Designing a minibinder against a Trichinellida polysaccharide biosynthesis domain-containing protein

A lone tryptophan marks the binding site on this target, a polysaccharide biosynthesis domain-containing protein from Trichinellida (possibly just one domain of it). Around it lies a mostly helical surface of hydrophobic and charged side chains.

Target sequence: MVEELSNEIEKLSEAFGNDMSIENAWAMTTYDNCQLHMDILSSCNPKYLRLSRCDDEIYNTFREQFPDLKVDVVDEFDLKTEEMKEKWRNFAEHFKDKVSDYNFGTLLRSDSDGVYDSANTFLVPKIQFLAIEIARNRENCNQKFCCS

Starting 93-residue minibinder: SKEAGLKEVKRKIVNLVLRVLEKSAGESFLDTQAKVRGALRLAMKLVEKYLDDPKDIEMLRRFMDRILDAIIKANVEGKSHEEIMEVVREFKN

A model of the two together, with the target as the first chain:
Amino acid sequence: MVEELSNEIEKLSEAFGNDMSIENAWAMTTYDNCQLHMDILSSCNPKYLRLSRCDDEIYNTFREQFPDLKVDVVDEFDLKTEEMKEKWRNFAEHFKDKVSDYNFGTLLRSDSDGVYDSANTFLVPKIQFLAIEIARNRENCNQKFCCS
Amino acid sequence: SKEAGLKEVKRKIVNLVLRVLEKSAGESFLDTQAKVRGALRLAMKLVEKYLDDPKDIEMLRRFMDRILDAIIKANVEGKSHEEIMEVVREFKN
């Protein structure tokens, strides 16, 4: 039983990255990212949390191109005007080769004081998620979860 | 012995986590940490399938939780990918 368990864990490790069924189970991770994100925000100081290997460049470019975009509460429709679509397309193109899966859909909370529930979430490209959540961390919008 | 077998299981769990970290080296830290959590959840299903002593099951669950927590803490502390790999390697002891 213990030896069988050890062998099965080794098989899991060897199959990882090479087995499409393991990779498909992996592809269900968007909702797990939401739960992990909330767990992390409540367990450490969000101001120092790193979300990518290029957070500084993402944040600096974001605030250069979107100096007045409020990140504490984000209205989905404000991101989708024709002017904003063009600015976000240009922003995403800058990070196309720097952020893995930059254009994949992920969930963003509208109100940074809320959790991931159906009333407080909408789909965005991963690069928009990173820009907004890095800004939320650095501009103290995620501090409610840090805690105590 | 059972104790030697459980030590080997822990070593294989650490190797699983190291494999995930290696394969996700170019990804965002949130994605990497989520993949580690997913892999550990699969490993936990195997633990529950093959073991029946609740104390051993809970010990391995806590061991896995400590590995994930150490990865998250190392990220917050600004450690590099290789430093995070080394933090995880220390769990083999």

Every structure and binding outcome here is computed, not measured. Each round alters the reference, meaning the best binder so far.

1. L6I changes a leucine in binder helix 1 that rests against target V2. It would seem that this leaves predicted affinity about where it was, so the reference stands. Isoleucine only grazes V2, suggesting that a close fit matters little here.

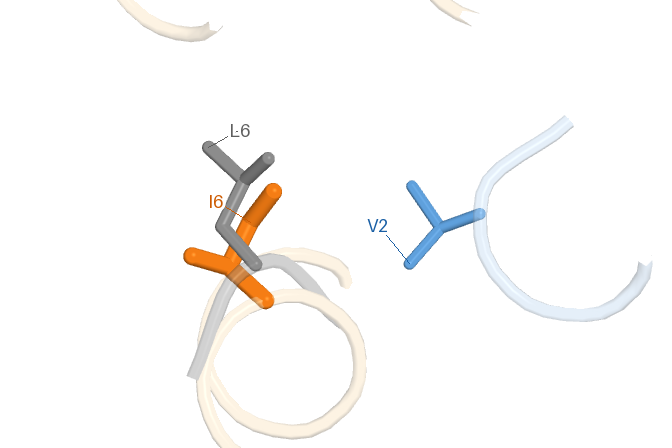
L6I beside target V2, with the old side chain gray, the new one orange and target residues blue. Throughout, dashed lines are the polar contacts of just the one model drawn; only those that persist from model to model count as bonds in the text.

2. E8K reverses the charge of a helix 1 residue that brushes target S6. The variant seems, in the model, to bind about as strongly as the reference, and is set aside. Lysine meets S6 and forms a salt bridge with target E3, a pair perhaps too exposed to water to add much.

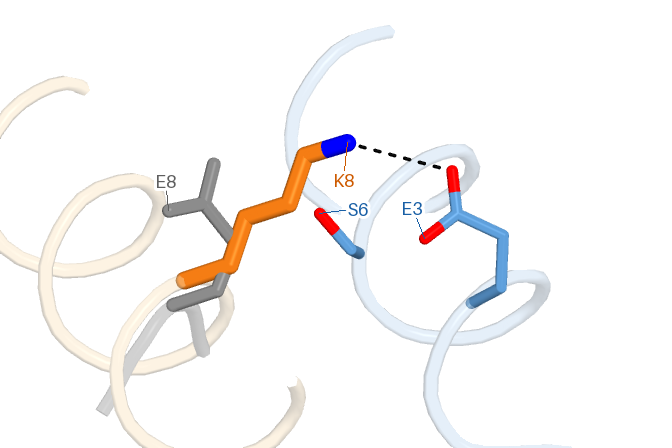
E8K with target E3 and S6.

3. Here V76T is examined, at a helix 3 valine touching target C44. Predicted binding is greatly enhanced, and this becomes the reference. Threonine keeps C44 and adds target Y48 and L49. Elsewhere, binder F29 trades target R50 and S52 for L49, and binder R19 gains hydrogen bonds to the target backbone at S13 and F16. Swapping a methyl for a hydroxyl may suit this partly polar junction of helix and loop.

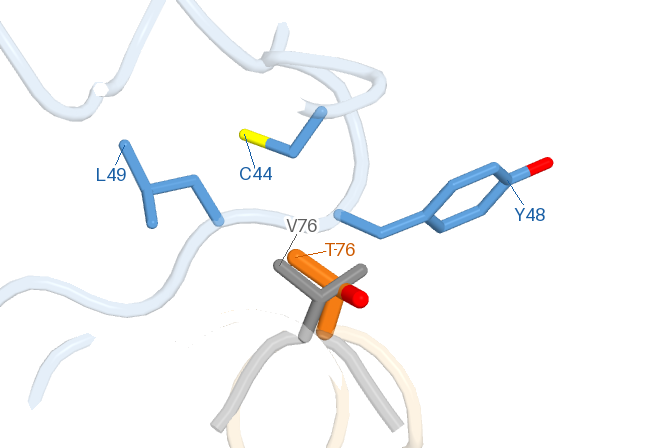
V76T with target C44, Y48 and L49.

4. K35L replaces a helix 2 lysine in light contact with target F16 and W26. In silico, it should lower affinity sharply, so lysine stays. Leucine settles against W26, but binder V20 loses that ring and binder R19 loses its hydrogen bond to F16. The new packing may come at the expense of helix 1.

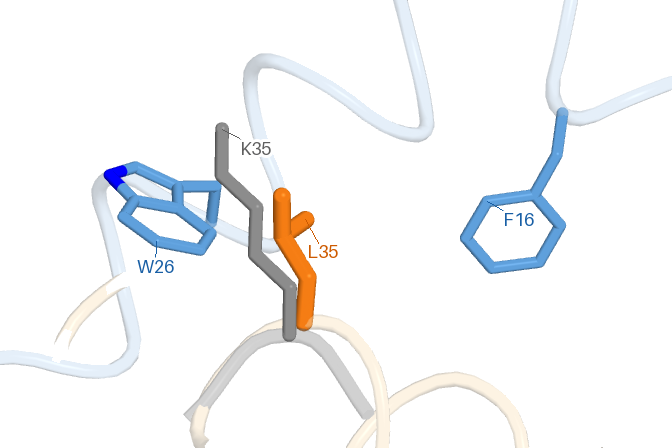
K35L with target F16 and W26.

5. T76V and K79D come together. The threonine touches target C44, Y48 and L49, while the loop lysine's backbone hydrogen-bonds to target R50. Under this variant, interaction is predicted to be strongly disfavoured, and neither substitution is kept. Valine reaches only C44, and aspartate retains the backbone bond. Given round 3, losing threonine could explain the drop, leaving the effect of K79D unknown.

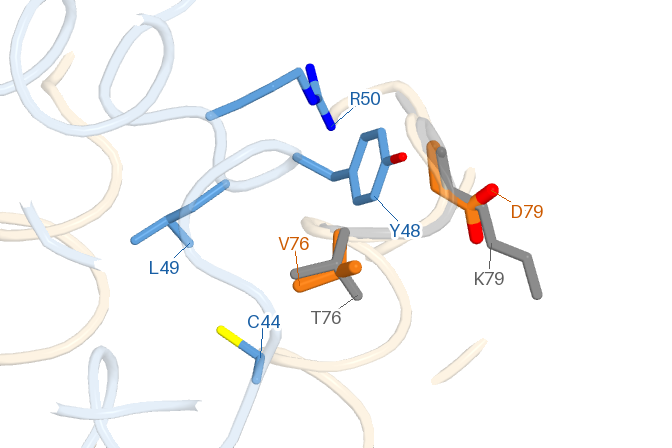
T76V and K79D with target C44, Y48, L49 and R50.

6. S28T alters a loop serine that skims target L51 and L130, and D65E alters a helix 3 residue with no lasting target contact. The pair would seem to leave predicted affinity higher, and both enter the reference. Threonine packs against L130, while glutamate still has no steady partner. The added methyl is a plausible cause, but neither substitution is tested alone.

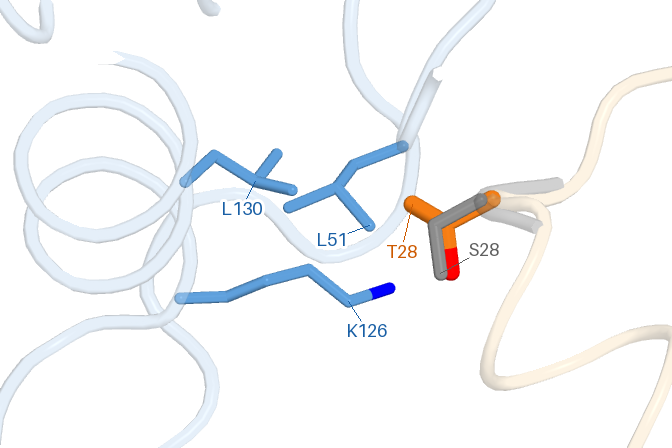
S28T with target L51, K126 and L130.

7. D31K replaces the helix 2 aspartate that forms a salt bridge with target K126. It seems from the prediction that this variant binds far less strongly than the reference, and it is dropped. The model cannot place it reliably, so its contacts are unknown. Repulsion between the two lysines is the likely problem.

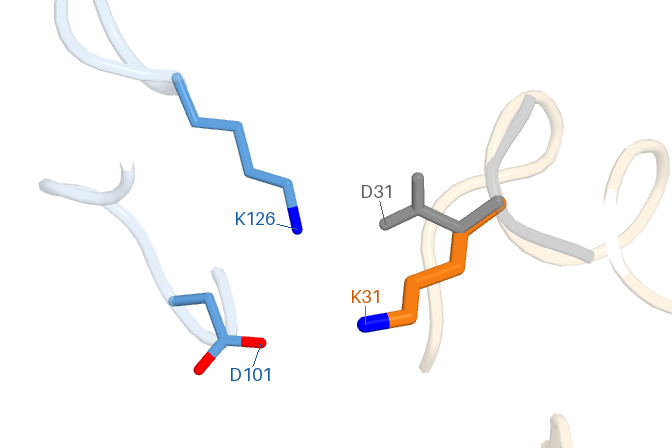
D31K laid onto the reference's pose, with target D101 and K126.

8. Next comes L42K, at a helix 2 leucine lying against target L12 and W26. Modelled binding is diminished, so leucine remains. Lysine keeps L12 but loses W26, and binder F29 slips off target L49. A charged tip probably fits poorly in this hydrophobic patch.

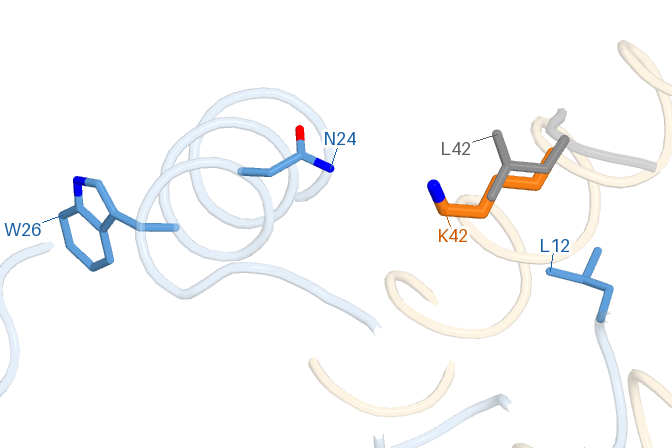
L42K with target L12, N24 and W26.

9. A74G removes the methyl from a helix 3 alanine that hardly reaches target R50. In silico, this should reduce affinity greatly, and it is not kept. Glycine makes the same marginal contact, while binder F29 loses target L49 and binder L30 loses target H37 and L51. Glycine's flexibility may loosen the helix and disturb packing elsewhere.

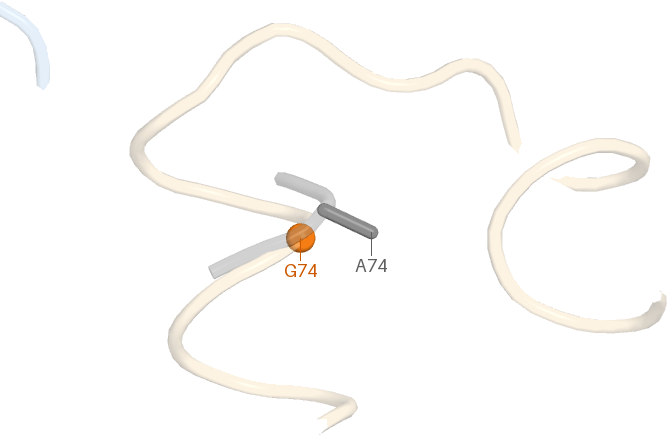
A74G, with no target residue near enough to draw.

10. R41M replaces the helix 2 arginine paired with target D32. With this variant, interaction is expected to be heavily disfavoured, and the reference holds. Methionine finds no stable contact, which points to the lost salt bridge as the cause.

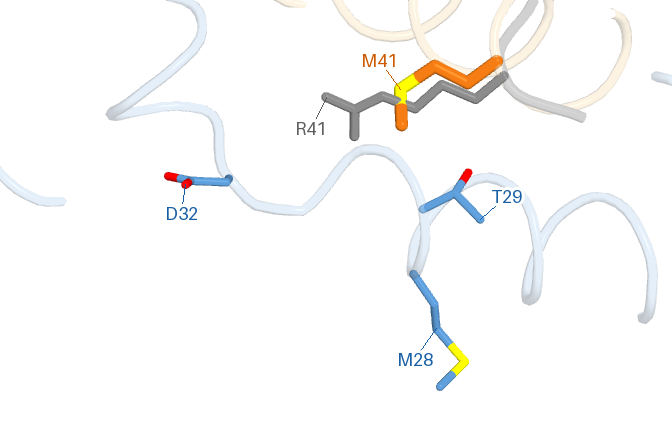
R41M with target M28, T29 and D32.

11. K23R changes a helix 1 lysine resting on target F16. This would seem to leave computed affinity much as it was, so lysine stays. Arginine instead touches target G17 and hydrogen-bonds to its backbone, apparently an even trade.

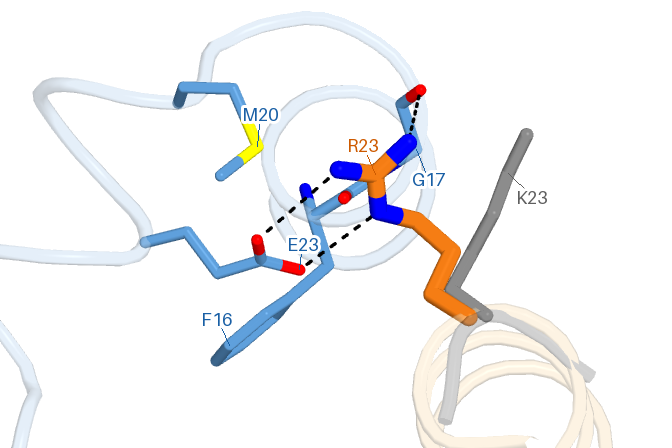
K23R with target F16, G17, M20 and E23.

12. N75L replaces a helix 3 asparagine that lies against target R50 and hydrogen-bonds to it through both backbone and side chain. The variant is predicted to bind far less strongly than the reference, and is discarded. No dependable bound arrangement emerges. Leucine is similar in size but lacks the amide, so the side-chain bond to the R50 backbone probably matters.

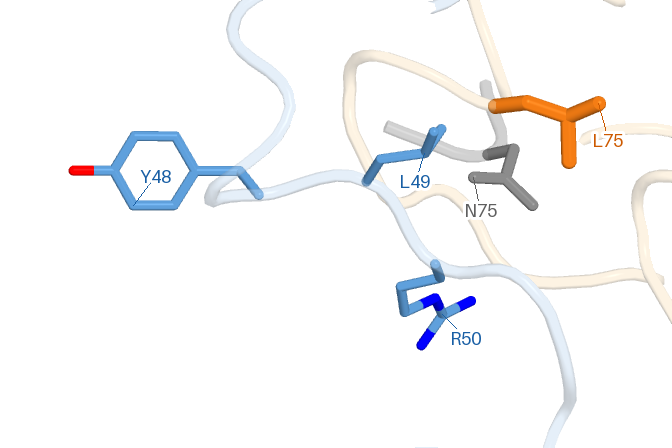
N75L with target Y48, L49 and R50.

13. Here R41Q is examined, again at the arginine that pairs with target D32. Predicted binding is greatly diminished, and arginine is retained. Glutamine only just reaches D32. Together with round 10, this suggests that the position needs positive charge and reach, which neither neutral replacement matches.

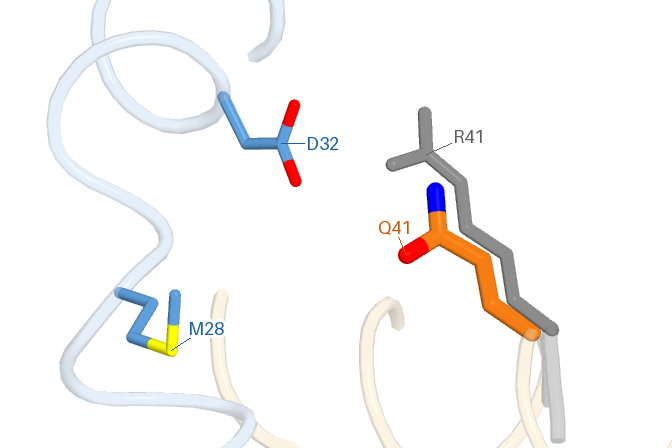
R41Q with target M28 and D32.

14. D69Q replaces a helix 3 aspartate that has no steady target contact. In silico, it should raise affinity, and the variant becomes the reference. Glutamine lightly touches target S43, which alone explains little. Removing a negative charge near an acidic target may also help, as may glutamine's greater tendency to form helices.

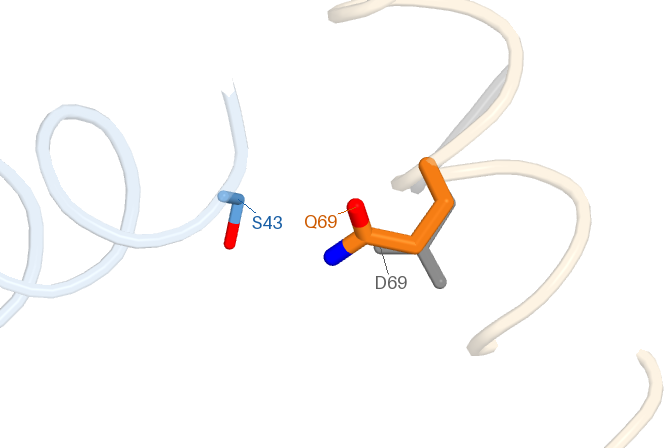
D69Q with target S43.

15. Q33M changes a helix 2 glutamine that sits against target L36 and I40. Under this variant, interaction is predicted to be favoured, and it becomes the reference. Methionine touches the same two residues. Their hydrocarbon side chains probably suit a flexible nonpolar partner better than an amide that must shed water.

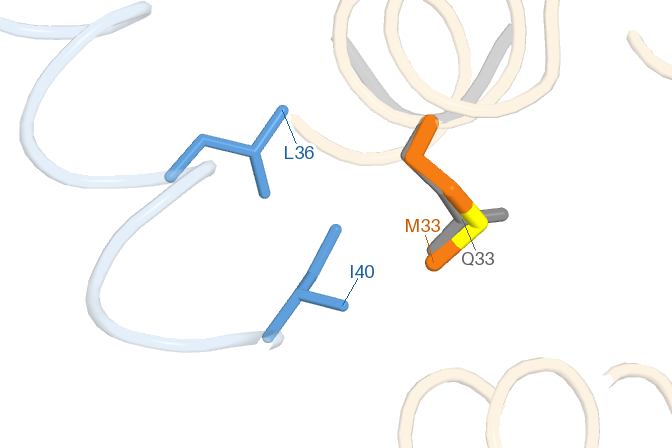
Q33M with target L36 and I40.

16. A25E puts a charge on a loop position with no persistent target contact. It would seem to leave predicted affinity about level, and is not carried forward. Glutamate also finds no partner and presumably faces solvent.

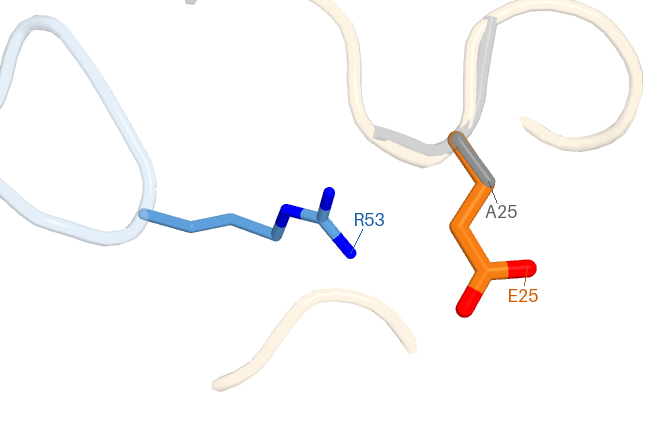
A25E with target R53.

17. R19K and T32I are tried together. The helix 1 arginine touches target F16 and hydrogen-bonds to its backbone, while the helix 2 threonine has no steady contact. In the model, the variant seems to bind about as strongly as the reference, which stands. Lysine keeps the packing without the hydrogen bond, and isoleucine stays unengaged. That bond may be dispensable, unless the substitutions offset each other.

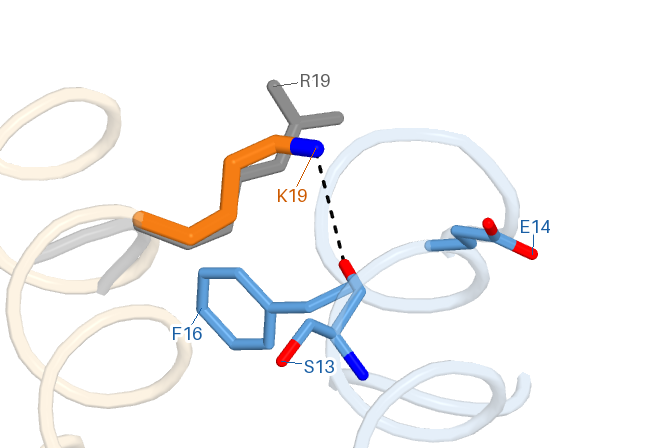
R19K with target S13, E14 and F16.

The best design is the reference from round 15, carrying S28T, Q33M, D65E, D69Q and V76T. It is predicted to bind far better than the starting design, with a confidently modelled interface in which binder Q69 hydrogen-bonds to target S43.

Final sequence: SKEAGLKEVKRKIVNLVLRVLEKSAGETFLDTMAKVRGALRLAMKLVEKYLDDPKDIEMLRRFMERILQAIIKANTEGKSHEEIMEVVREFKN

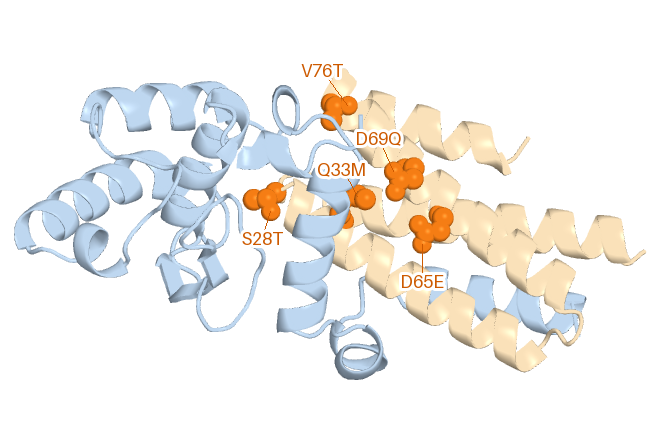
The final complex, with the target pale blue, the binder pale orange and side chains that differ from the start as orange spheres.

So what does this target want? The predictions favour nonpolar side chains on its hydrophobic patches: binder L42 against target L12 and W26, and binder M33 against target L36 and I40. Binder F29 and L30 cover target L49, L51 and F129, though neither is varied. The predictions also favour two salt bridges, binder D31 to target K126 and binder R41 to target D32.

On helix 3, they prefer neutral polar residues: N75 to bond with the target's R50 backbone, T76 beside target C44, Y48 and L49, and Q69 near target S43. Binder T28 and E65 are supported only as a pair. For predicted affinity, avoid breaking either salt bridge or placing lysine at binder position 42, glycine at 74, or leucine at 35 or 75. The substitutions tried at 6, 8, 23 and 25, and jointly at 19 and 32, make little predicted difference, even when they add a contact.